User: What is the target, and where does the binder sit?

Advisor: It is a nucleotidyltransferase substrate binding protein from Pseudomonadota. The binder, a nanobody, is modelled against a helical face mixing charged and hydrophobic side chains. Every structure and binding effect here comes from computed models of the complex, not from measurement.

User: Here is the target: MDKIKTDNLRKAQNTFERFRQDMKTDRDQAGAVQAFEFCYELSWKLMKRVLESQGQETGSPKDTFRKAALEKLIDDPEIWFEFQKKRNLTTHTYEQEILKEIVSSFDDFSLEIQRRLERVEELMG

And the starting nanobody, with each chain numbered sequentially: EVQLVESGGGLVQAGDSLRLSCTASGRLFSFYSMAWFRQAPGKEREFVSVIGLGDGRTDYADSVRGRFSISADSAKNTVYLQMNSLKPEDTAVYYCAVLFFPDGVLTTDEEFVRHWGQGTQVTVSS

Computed backbone of the complex, before any changes:
Amino acid sequence: MDKIKTDNLRKAQNTFERFRQDMKTDRDQAGAVQAFEFCYELSWKLMKRVLESQGQETGSPKDTFRKAALEKLIDDPEIWFEFQKKRNLTTHTYEQEILKEIVSSFDDFSLEIQRRLERVEELMG
Amino acid sequence: EVQLVESGGGLVQAGDSLRLSCTASGRLFSFYSMAWFRQAPGKEREFVSVIGLGDGRTDYADSVRGRFSISADSAKNTVYLQMNSLKPEDTAVYYCAVLFFPDGVLTTDEEFVRHWGQGTQVTVSS
Repeated sequence: MDKIKTDNLRKAQNTFERFRQDMKTDRDQAGAVQAFEFCYELSWKLMKRVLESQGQETGSPKDTFRKAALEKLIDDPEIWFEFQKKRNLTTHTYEQEILKEIVSSFDDFSLEIQRRLERVEELMG
Repeated sequence: EVQLVESGGGLVQAGDSLRLSCTASGRLFSFYSMAWFRQAPGKEREFVSVIGLGDGRTDYADSVRGRFSISADSAKNTVYLQMNSLKPEDTAVYYCAVLFFPDGVLTTDEEFVRHWGQGTQVTVSS
């Protein structure tokens, strides 16, 4: 049974920030999108682990975000519902219009990932 | 959409060698790693070996270091695991995996796995 750790999300965050800094090549664009999807997945799993440590069960990502908001792990689950929509676009071809839509969320996503890390660390601290 | 197909498993005797292959269908970027994991009956799946597709760096679990060797052929989208001096303890289902390679550290953590193969059985008898 693992202690709640933020290390993997921090590693994913660093990778996301590096790739999104300069997305000139197809490789860098693909890397940024993959890192976004991965940070989303790790954030959802981190929320799930925190809720489970408090005795709650969670099923779907949306259920997890609603419960996380009730527990004040996040301020508003609707922000994370929007990230889920963008994450689901990553399963389609990387057409330019789809890529632009995903990338448009990156600034907000970067802030939310940092808030997640800070909040979880406060609760553990 | 990456799919992984392992091959090369089988039944051998202690001391024998086997070579496992894993061929990826679909596009692999240089920021990925490919790895082998294994799961023995009644045990948790464990890391065996990993290779970075962009830099060629490798790592091994201590239990196989010096006996197993991982390599890649990028032209064939294939990674290999050469297993020498096999022991009964090496009996397991061996899984090929593609990992998202995080910045600065070659990771062996299953949490970074993006795709798993179906697995191939390796059985080492006395």

What does S30D+P102V do to the nanobody?

Advisor: It is predicted to improve binding and becomes the incumbent. In CDR1, D30 turns a hydrogen bond with target R27 into a salt bridge. In CDR3, V102 rests against target K11, which proline only grazed. Either replacement could be responsible.

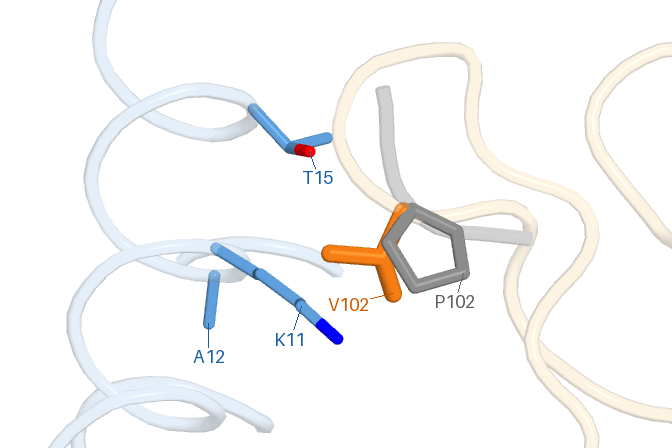
P102V beside target K11, A12 and T15, with the old side chain gray, the new one orange and target residues blue. The close-ups each come from a single predicted structure, whose polar contacts are dashed; the description keeps to bonds found in a majority of the models.

User: What about Y32N+F112L?

Advisor: The calculation disfavors it. N32 keeps the hydrogen bond to target Q34 but loses tyrosine's packing there. L112 holds target F38 and gains E41, yet leaves N8 and L42. Smaller side chains probably cover this face less well.

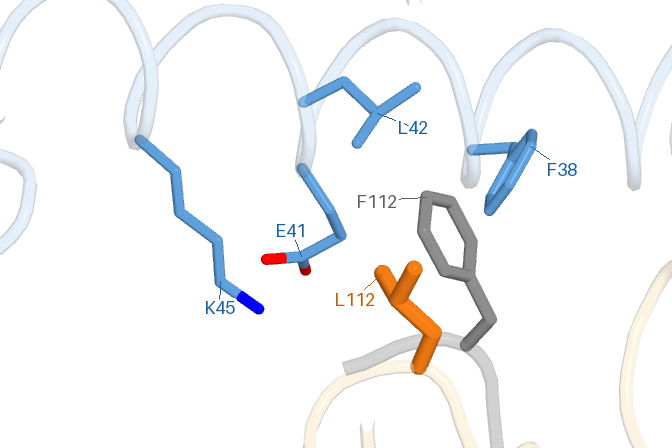
F112L near target F38, E41 and L42, with the old binder overlaid on the new pose.

User: And F29L+Y32D+D103N?

Advisor: Predicted binding is essentially unchanged, so the incumbent stays. L29 and D32 only brush target A30 and Q34, where the rings packed, and N103 trades a salt bridge with target R18 for a hydrogen bond and packing. New contacts from binder F100 and F101 to target A12 and T15 may compensate.

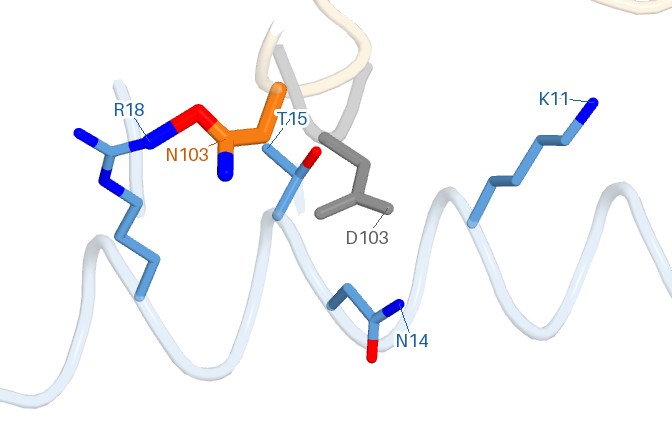
D103N beside target N14, T15 and R18.

User: How does D30S+D109E+F112P fare?

Advisor: It is expected to be a much weaker binder. S30 gives up the salt bridge to target R27, and P112 keeps target F38 but loses N8 and L42. E109 adds a salt bridge to target K5, apparently too little to offset that.

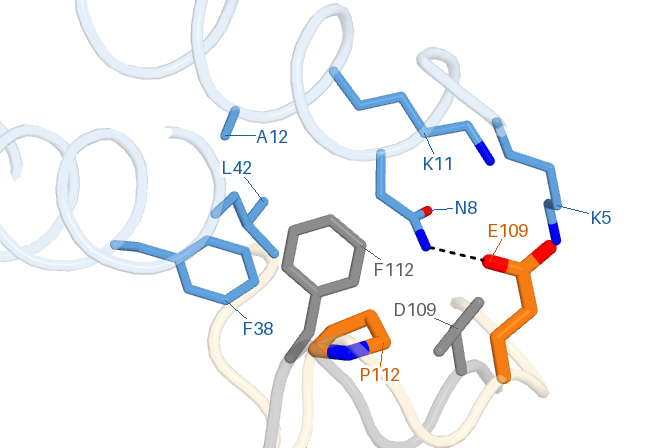
F112P and D109E near target K5, N8, F38 and L42.

User: What happens with R27T+D30E+G104L?

Advisor: This step is predicted to impair binding greatly. Binder position 27 loses its salt bridge to target D26, while E30 preserves the one to target R27 and L104 skims target R18. The lost charge pair may matter, but the contacts hardly explain so large a drop.

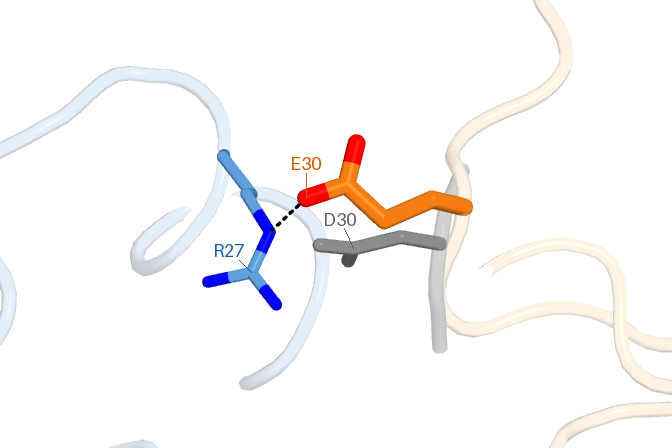
D30E beside target R27.

User: And F29H+D103T+D109R?

Advisor: The calculation strongly disfavors it, and yields no reliable pose. The original residues packed on target R27 and A30, paired with R18 and hydrogen-bonded to N8, respectively. Removing acids and adding arginine plausibly suits this lysine- and arginine-bearing surface poorly.

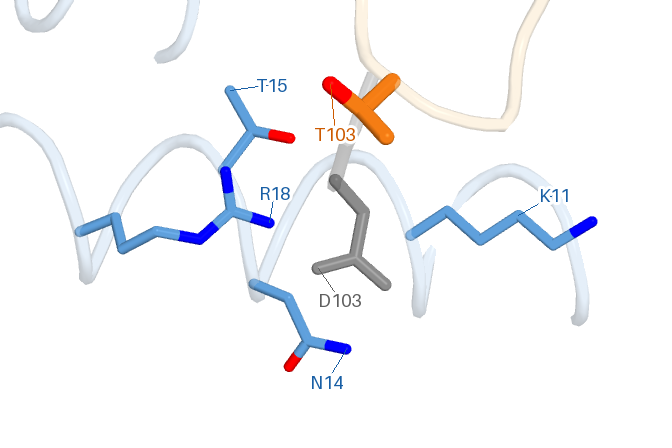
D103T with target N14, T15 and R18.

User: What does F29Y+F101Q+T107Q do?

Advisor: It is expected to be a stronger binder and takes over as incumbent. Y29 packs on target R27 and A30 as phenylalanine did, while Q101 and Q107 only graze target T15 and K11. Binder V102 gains target T15, and binder R27 loses its salt bridge to target D26. These small shifts offer no clear explanation.

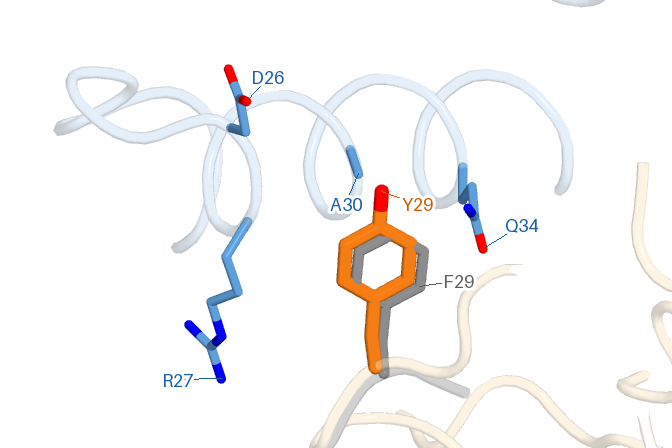
F29Y near target D26, R27 and A30.

User: How about D30W+F100Y?

Advisor: Binding is predicted to be sharply impaired. W30 lies against target R27 but cannot form a salt bridge. Binder F100 nestled among target T15, F19, Q34, A35 and F38; Y100 hydrogen-bonds to target E37 and leaves T15, F19 and A35. Its hydroxyl may draw the ring out of that largely hydrophobic pocket.

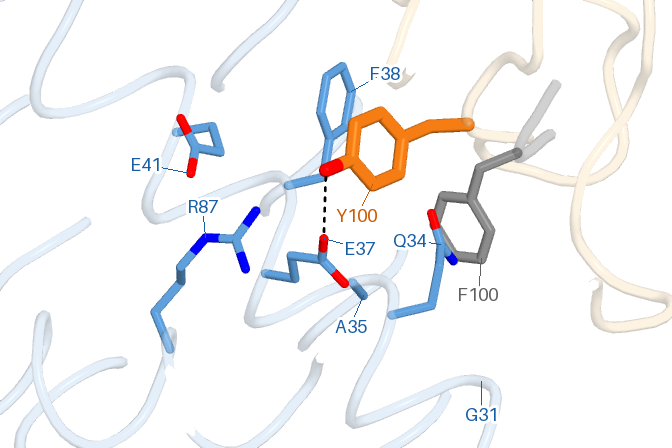
F100Y among target Q34, A35, E37 and F38.

User: And R57S+G104L+T108S?

Advisor: The calculation favors it, making it the incumbent. L104 packs on target R18, which glycine scarcely reached, probably using arginine's aliphatic stem. Position 57, in CDR2, and position 108 make no lasting contact before or after. G104L also appeared in a disfavored step, so its effect may depend on the accompanying replacements.

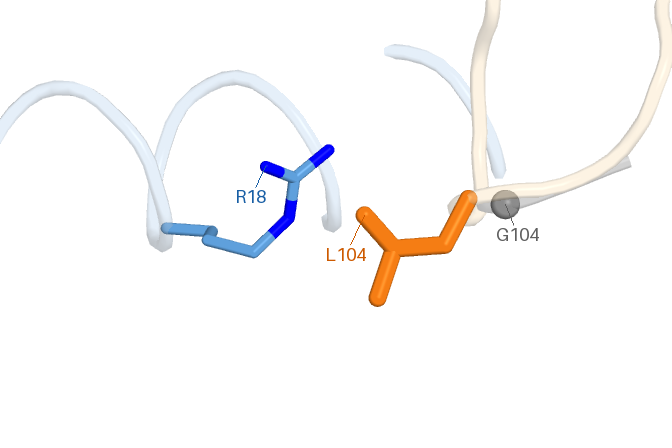
G104L beside target R18.

User: What about Y29I+F31M+L104F?

Advisor: A far weaker binder is expected. I29 and M31 both lose target R27 and A30, though M31 retains F19 and G31. F104 keeps target R18 and adds F19, while binder F100 loses F19. Flat rings seem to suit the CDR1 patch better than aliphatic chains.

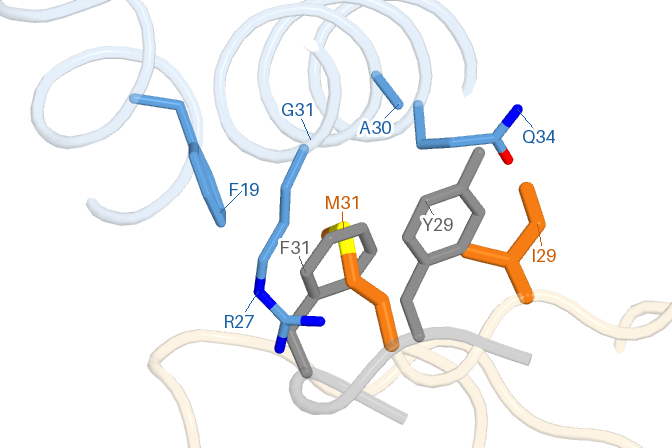
F31M and Y29I near target F19, R27, A30 and G31.

User: And Y29F+Q101V+V102L?

Advisor: It is heavily disfavored by the calculation. Yet F29 keeps tyrosine's contacts, V101 still grazes target T15, and L102 adds target A12 to K11 and T15. The contacts do not account for the result.

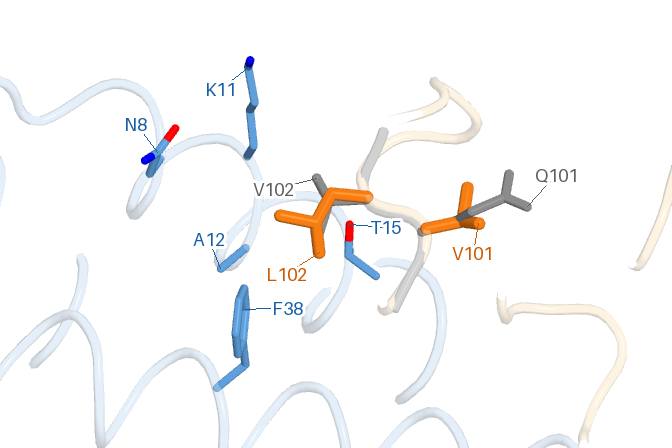
V102L and Q101V near target K11, A12 and T15.

User: What does D109G+F112L do?

Advisor: The prediction is that it severely impairs binding. G109 loses the hydrogen bond to target N8, and L112 again leaves N8 and L42, keeping F38. Binder V102 gains target A12 and F38, but that seems a poor substitute for holding N8.

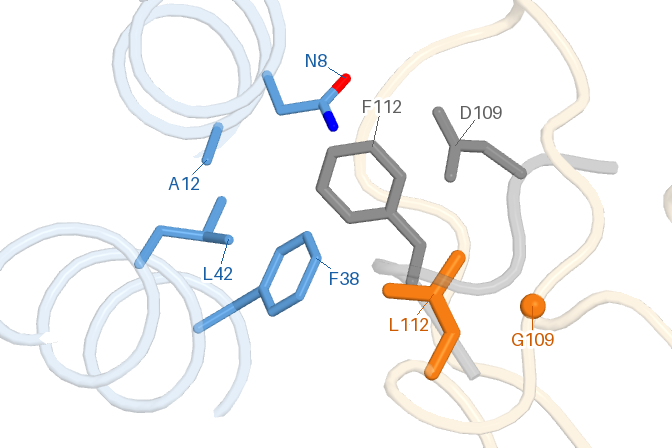
F112L and D109G near target N8, F38 and L42.

User: How does F31Y+D103W+F112L fare?

Advisor: It is expected to bind much more weakly, and its placement is too uncertain to read contacts. Previously, F31 packed on target F19, R27, A30 and G31, and D103's backbone hydrogen-bonded to target T15. Added bulk could crowd either spot, while leucine again removes the ring at 112.

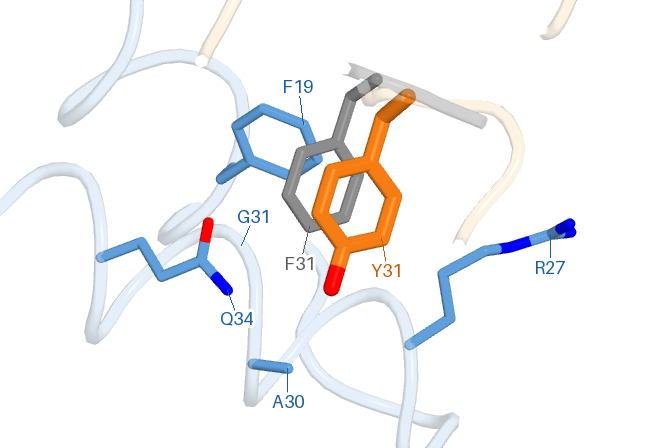
F31Y with target F19, R27, A30 and G31.

User: And F100L+E111D+F112W?

Advisor: The calculation disfavors it by a wide margin. L100 keeps only target F38 from the pocket. The shorter D111 touches target L42 but loses its hydrogen bond to N8. W112 shifts toward target K11 and A12, away from F38 and L42, suggesting that a larger ring fits differently.

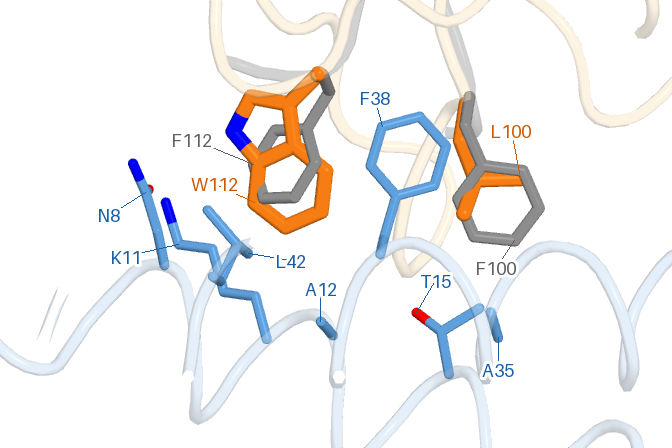
F100L and F112W among target N8, K11, A12, F38 and L42.

User: What about F100I+R114L?

Advisor: This step is predicted to impair binding. I100 keeps target Q34 and F38 but loses T15, F19 and A35. L114 retains packing, but cannot reproduce arginine's hydrogen bond to target Q34 or salt bridge to E37. Both losses probably contribute.

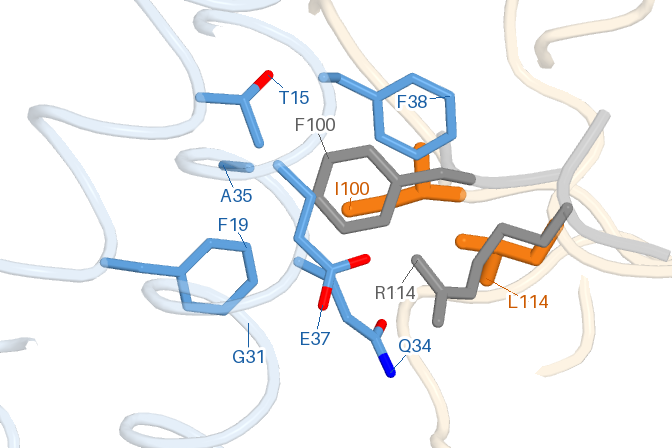
F100I and R114L among target T15, F19, Q34, E37 and F38.

User: Which design comes out best?

Advisor: The incumbent carrying S30D+P102V, F29Y+F101Q+T107Q and R57S+G104L+T108S. It has a confidently modelled interface and is expected to be a much stronger binder than the start: EVQLVESGGGLVQAGDSLRLSCTASGRLYDFYSMAWFRQAPGKEREFVSVIGLGDGSTDYADSVRGRFSISADSAKNTVYLQMNSLKPEDTAVYYCAVLFQVDLVLQSDEEFVRHWGQGTQVTVSS

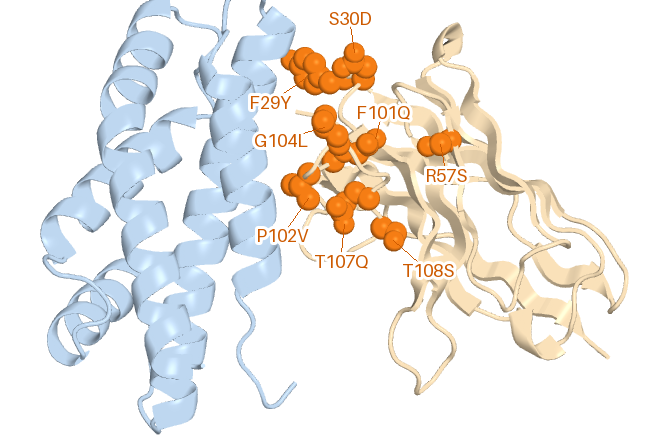
The final complex, with the target pale blue, the binder pale orange and side chains that differ from the start as orange spheres.

User: So what does this target want from a binder?

Advisor: The predictions favor an aromatic core, though replacements came in groups, so individual roles are inferred. Binder F31 covers target F19 and G31, F100 fills the pocket by T15, A35 and F38, and F112 spans N8, F38 and L42. A ring at binder 29 lies on target R27 and A30, while binder V102 and L104 add aliphatic packing on target K11 and R18.

Around that core, they favor matched polar partners: binder D30 with target R27, D109 and E111 with N8, Y32 with Q34, and R114 with Q34 and E37. Avoid replacing phenylalanine at binder 31, 100 or 112, even with another aromatic, or stripping away those charge pairs: every such step is disfavored, even when new contacts appear.